Target, a bacterial HigA-family addiction module antidote protein: MTDAPVTIGMRPPHPGVFIREEVLEPLDLSVAQAADALGVRRATLSDLVNGKAALSPEMALRIEKAFGMSMDTLLKMQAWFDACAMRDRSDQIAVKRFVPKASAQS

Starting binder, a nanobody (VHH): QVQLVESGGGMVQPGGSLRLSCAASGFFFEFFYMSWVRRAPGKGPEWVSDINPDGNKTYYADSVKGRFTISRDNAKNTLYLQMNSLKPEDTALYYCVKRVSPLLRILMSWGQGTQVTVSS

Residues are numbered sequentially along each chain, not by an antibody scheme. None of these binders has been made or assayed, and both the structures and the outcomes are predictions.

The site is largely hydrophobic and spans helices and loops of the target. The binder's CDR1 lies against target M10 to P13, F18, E22, T73, M77 and W80. Its CDR3 covers target E22, V23, P26, L27 and the stretch from F67 to M69. Salt bridges join binder D54 to target K76 and binder K98 to target E22. Each step mutates the working design, meaning the best binder so far, and is judged against it. Mutated residues are always the binder's.

Step 1 is F28→M + L104→I + L107→F. F28 rests on target M10 to P13 and W80, L104 on target F67, and L107 on target V23, P26 and L27. Checked in silico, the set looks like a downgrade. The variant has no reliable pose, so its contacts cannot show which mutation is responsible. Keeping all three positions hydrophobic is apparently not enough.

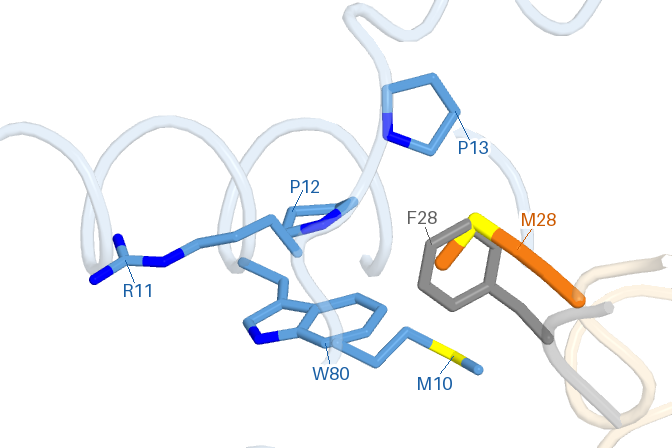
F28→M beside target M10 to P13 and W80, with the old side chain gray, the new one orange and target residues blue. Here and below, any dashes link polar atoms that lie close in one sampled model; the description keeps to bonds found in a majority of the models.

Step 2 is F31→T + K98→N. F31 sits among target F18, T73, M77 and W80, while K98 pairs with target E22. The change seems to hurt predicted binding badly, and no dependable placement emerges. Threonine probably cannot fill the space of the ring, and asparagine has no charge for a salt bridge, but the two costs cannot be separated.

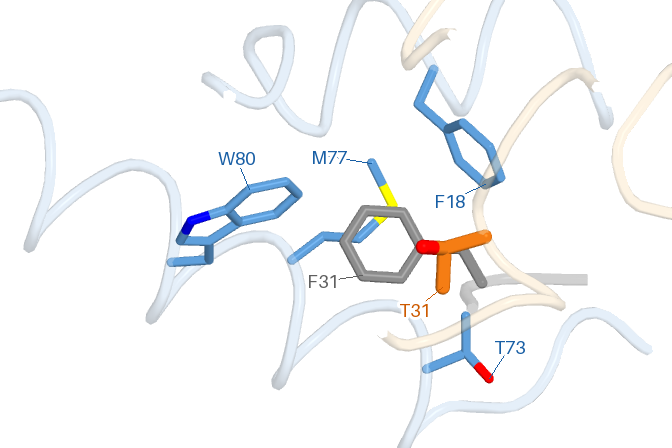
F31→T among target F18, T73, M77 and W80.

Step 3 is F28→R + E30→M + L107→V. F28 covers target M10 to P13 and W80, E30 grazes target P5, T7 and W80, and L107 meets target V23, P26 and L27. With these mutations, the modelled complex seems far more loosely bound. Its geometry is uncertain. A charge on the mostly nonpolar patch under position 28 could be costly, as could the shorter reach of valine.

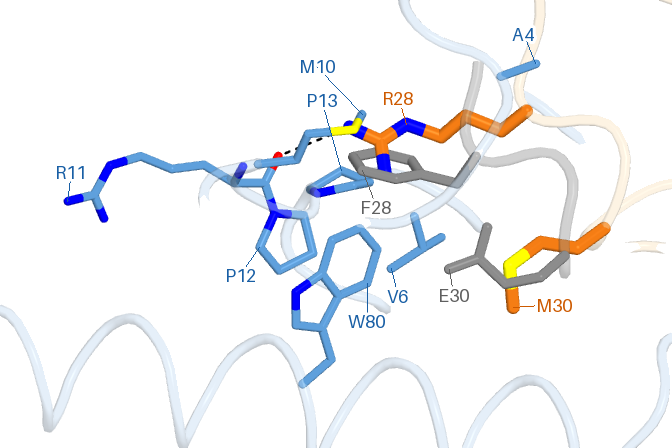
F28→R + E30→M near target A4, V6, M10 to P13 and W80.

Step 4 is S101→Y + L103→K + L107→I, all in CDR3. S101 hydrogen-bonds to the backbone of target F67 and, like L103, touches target G68. L107 lies on target V23, P26 and L27. In this variant, predicted recognition of the target is far poorer than in the working design. No trustworthy contacts can be read, though tyrosine may be too large to sit where serine reaches the backbone.

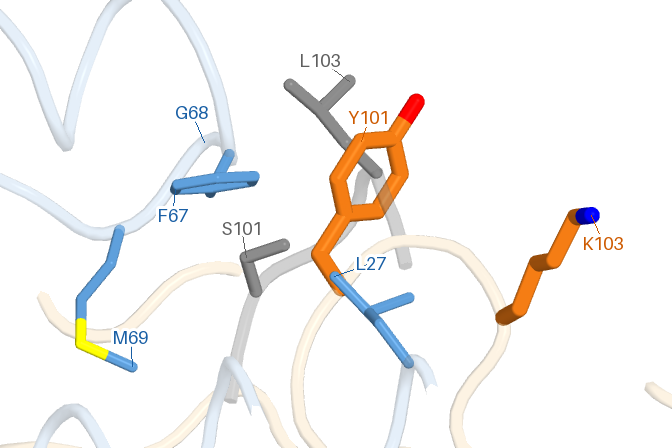
S101→Y + L103→K with target L27, F67, G68 and M69.

Step 5 is F27→W + D54→N. F27 makes no lasting contact with the target, and D54, in CDR2, pairs with target K76. So modified, the binder's computed affinity falls sharply, and its position is unresolved. Asparagine keeps roughly the shape of aspartate without the charge, which suggests that the salt bridge matters, although tryptophan might also disturb CDR1.

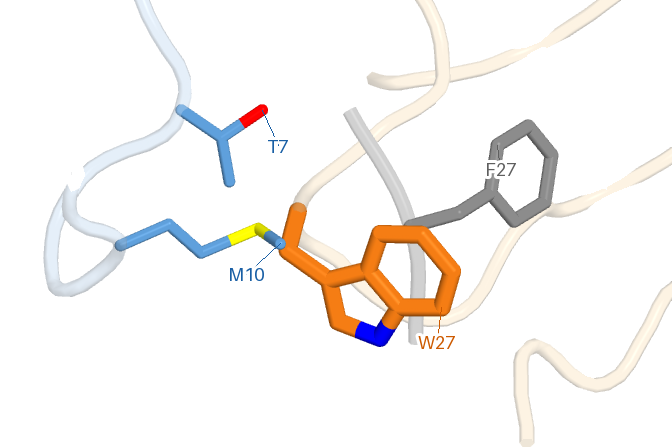
F27→W near target T7 and M10, with the variant overlaid on the earlier design's pose.

Step 6 is F27→M + I106→L + L107→I. F27 has no regular partner, I106 touches target L27, and L107 touches target V23, P26 and L27. The in silico check points to a poorer binder, with no convincing pose. The CDR3 mutations only move a branch in each side chain, so either shape matters there or the F27 ring helps support the binder itself.

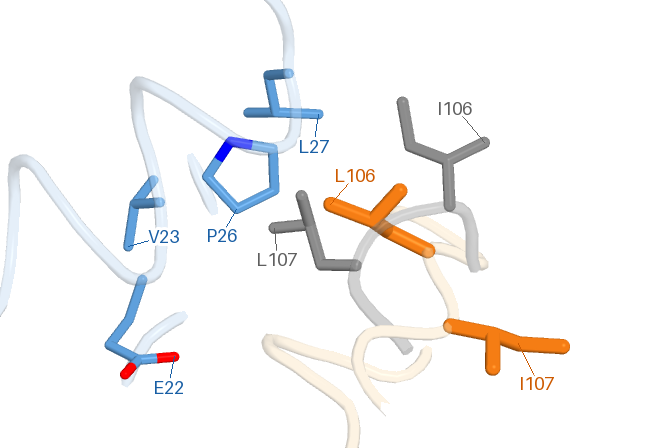
I106→L + L107→I beside target E22, V23, P26 and L27.

Step 7 is F32→H + K98→H. F32 lies against target F18 and E22, and K98 forms the salt bridge to that same glutamate. The pair seems to do serious harm to predicted binding. The new contacts are unknown. Histidine is more polar than phenylalanine, shorter than lysine and mostly neutral, so it plausibly fills neither role.

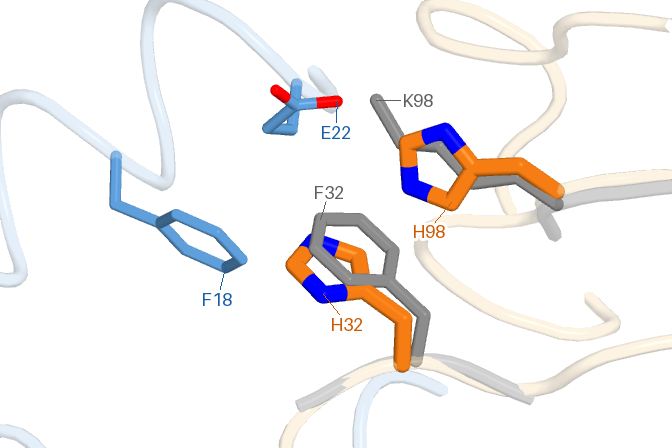
F32→H + K98→H with target F18 and E22, the variant overlaid on the earlier design's pose.

Step 8 is E30→M alone. The glutamate only brushes target P5, T7 and W80. With E30→M, the modelled complex seems more tightly bound, and this becomes the working design. M30 settles against target W80, while binder F28 gives up its contact with that ring. A flexible nonpolar chain probably suits tryptophan better than a carboxylate does. The loss in step 3 therefore likely involves the other two mutations.

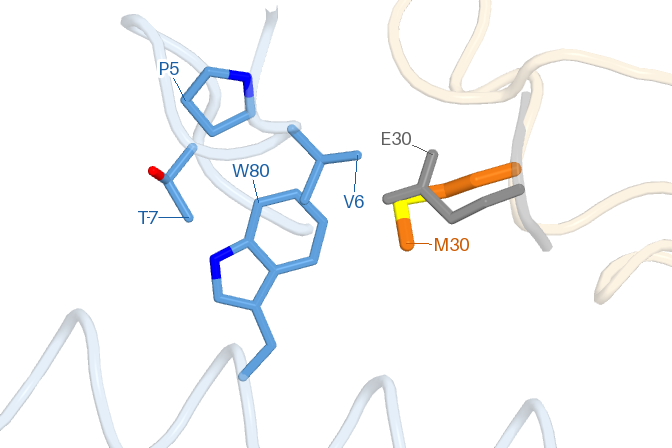
E30→M beside target P5, V6, T7 and W80.

Step 9 is F28→M. In the working design, F28 touches target M10 and P13. Predicted recognition in the variant is about equal to that of the working design, and the mutation is not kept. M28 reaches target M10, P12, P13 and W80, but the wider contact brings no clear gain. This position does not appear to need an aromatic ring.

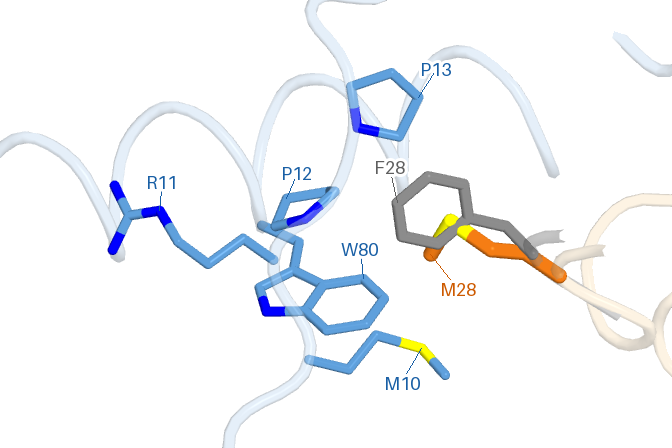
F28→M against target M10 to P13 and W80.

Step 10 is I106→P, at a CDR3 residue that leans on target L27. Through this mutation, the binder's expected affinity falls. P106 holds no stable contact with the target. The cost could come from the lost packing or from proline's restriction of the loop backbone.

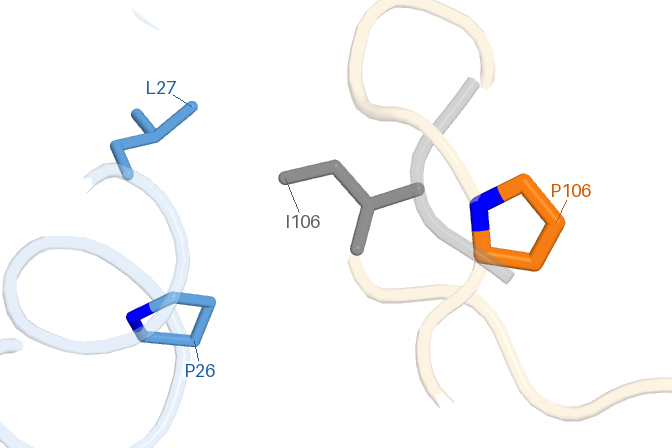
I106→P next to target P26 and L27.

Step 11 is V100→G + I106→G + L107→V. V100 sits against target E22 and M69, and I106 against target L27, while L107 has no persistent contact in this working design. Checked in silico, the combination looks like a major downgrade, and the binder cannot be placed with confidence. Two glycines remove side chains and add flexibility, which may leave CDR3 too mobile.

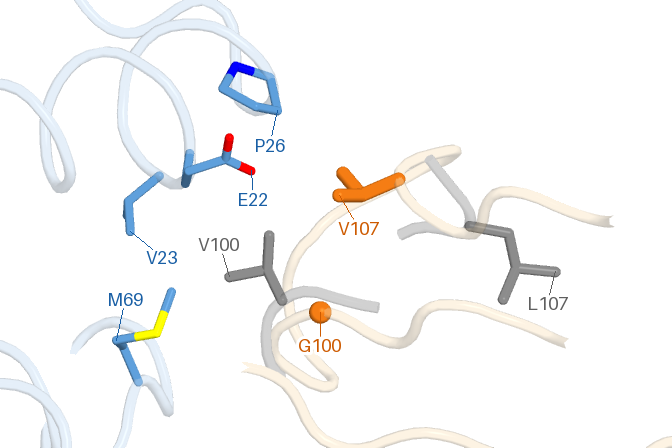
V100→G + L107→V with target E22, V23, P26 and M69.

Step 12 is F28→M + N52→D + I106→G. F28 touches target M10 and P13, N52 in CDR2 has no consistent partner, and I106 touches target L27. The change seems to help predicted binding, and all three mutations are carried forward. M28 adds target W80 to the contacts F28 had, and binder Y33 now meets target S70. Neither D52 nor G106 steadily engages the target.

F28→M alone is neutral in step 9, so the gain presumably needs one or both of the others, and the contacts do not say which. Since the I106 side chain can be spared here, backbone restriction becomes the likelier explanation for step 10.

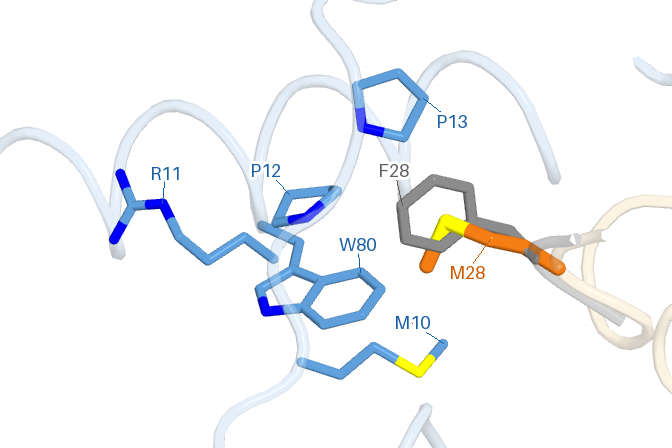
F28→M alongside target M10 to P13 and W80.

Step 13 is M30→F + Y33→W + V100→L. M30 lies on target M10 and W80, Y33 on target S70, and V100 on target E22 and M69. With this set, the predicted complex seems much more loosely bound and lacks a well-defined pose. Each mutation enlarges a side chain already in contact, so crowding is a reasonable guess, though its location is unknown.

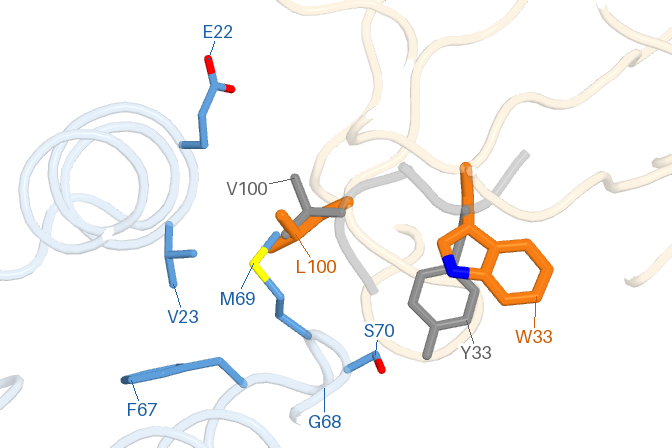
Y33→W + V100→L near target E22, V23 and F67 to S70.

Step 14 is M28→W + L103→V. M28 meets target M10, P13 and W80, and L103 now only skims target G68. In this variant, computed recognition roughly matches that of the working design, which stays unchanged. W28 spreads over target M10 to P13 and W80, and V103 lightly touches target F67 and G68. Unless the two effects cancel, broader coverage from position 28 again adds little.

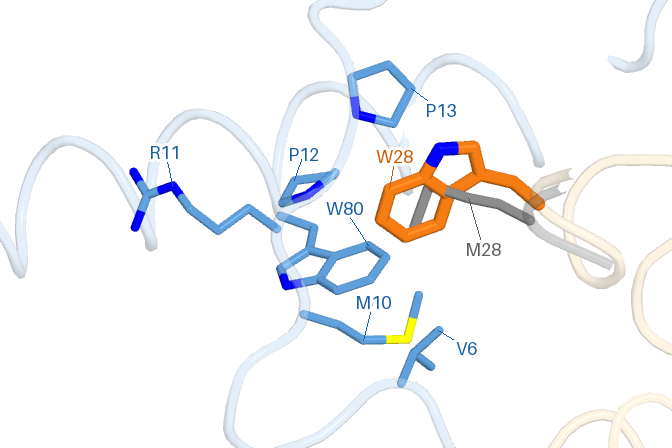
M28→W with target V6, M10 to P13 and W80.

Step 15 is S101→T + P102→L. S101 hydrogen-bonds to the backbone of target F67 and rests on target G68, which P102 just reaches. Once the binder is modified this way, its predicted affinity drops steeply. T101 keeps the hydrogen bond and presses against target V23 and F67, but the binder shifts. Binder L103 gains target F67, while binder Y33, L104 and L107 lose target S70, F67 and L27, respectively. The added methyl group or the loss of proline's rigidity may reshape a closely fitted turn.

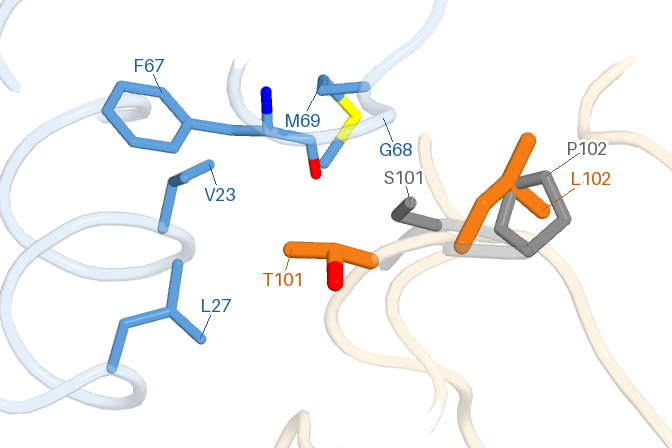
S101→T + P102→L among target V23, L27 and F67 to M69.

Step 16 is N56→S + L103→I. N56, in CDR2, has no lasting target contact, and L103 is at the edge of contact with target G68. Checked in silico, the pair looks like an upgrade, and both are kept. I103 fits against target F67 and G68, S56 finds no regular partner, and binder M28 loses target P13. Isoleucine branches like the valine of step 14 but has an extra carbon, which may bring it snugly onto this surface. An indirect contribution from S56 cannot be excluded.

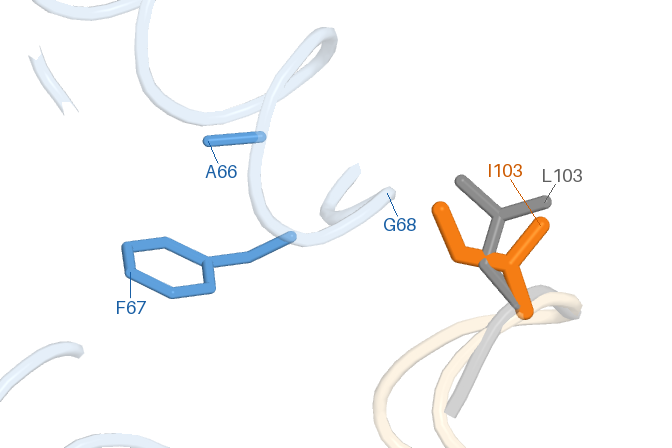
L103→I beside target A66, F67 and G68.

The best design overall is: QVQLVESGGGMVQPGGSLRLSCAASGFMFMFFYMSWVRRAPGKGPEWVSDIDPDGSKTYYADSVKGRFTISRDNAKNTLYLQMNSLKPEDTALYYCVKRVSPILRGLMSWGQGTQVTVSS

It carries F28→M + E30→M + N52→D + N56→S + L103→I + I106→G. Its predicted binding is far better than that of the starting binder, and confidence in the modelled interface is moderate.

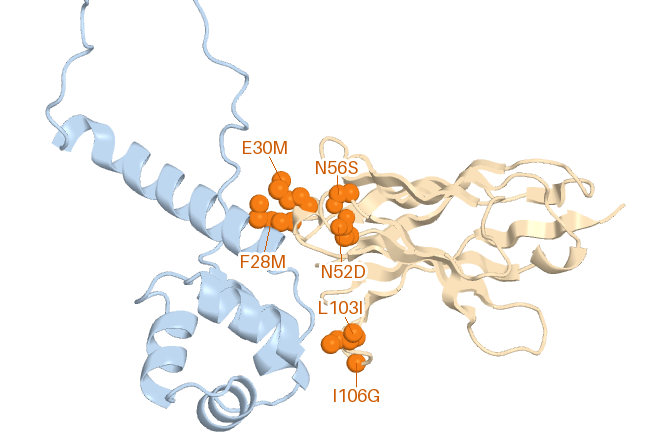
The whole final complex, with the target pale blue, the binder pale orange and side chains that differ from the start as orange spheres.

For this target, the predictions favor two hydrophobic contact areas supported by complementary charges. In CDR1, they favor methionine over glutamate at position 30, against target M10 and W80. They also favor keeping binder F31 among target P13, F18, T73, M77 and W80, binder F32 on target F18 and E22, and binder Y33 on target S70. Binder position 28 appears tolerant of large nonpolar side chains, with methionine, phenylalanine and tryptophan faring similarly.

In CDR3, the preferred arrangement has V100 on target M69 and a small S101 bonded to the backbone of target F67, followed by P102. Binder I103 and L104 cover target F67, and binder L107 lies on target P26 and L27. Position 106 can do without a side chain. An acid at binder position 54 and a lysine at 98 match target K76 and E22.

The predictions disfavor proline at binder position 106. They also disfavor variants that neutralize either salt bridge, put polar residues at 31 or 32, place arginine at 28, change the size of V100 or add bulk at 101 and 102. Those warnings come from combined mutations, so each is less certain for any single position.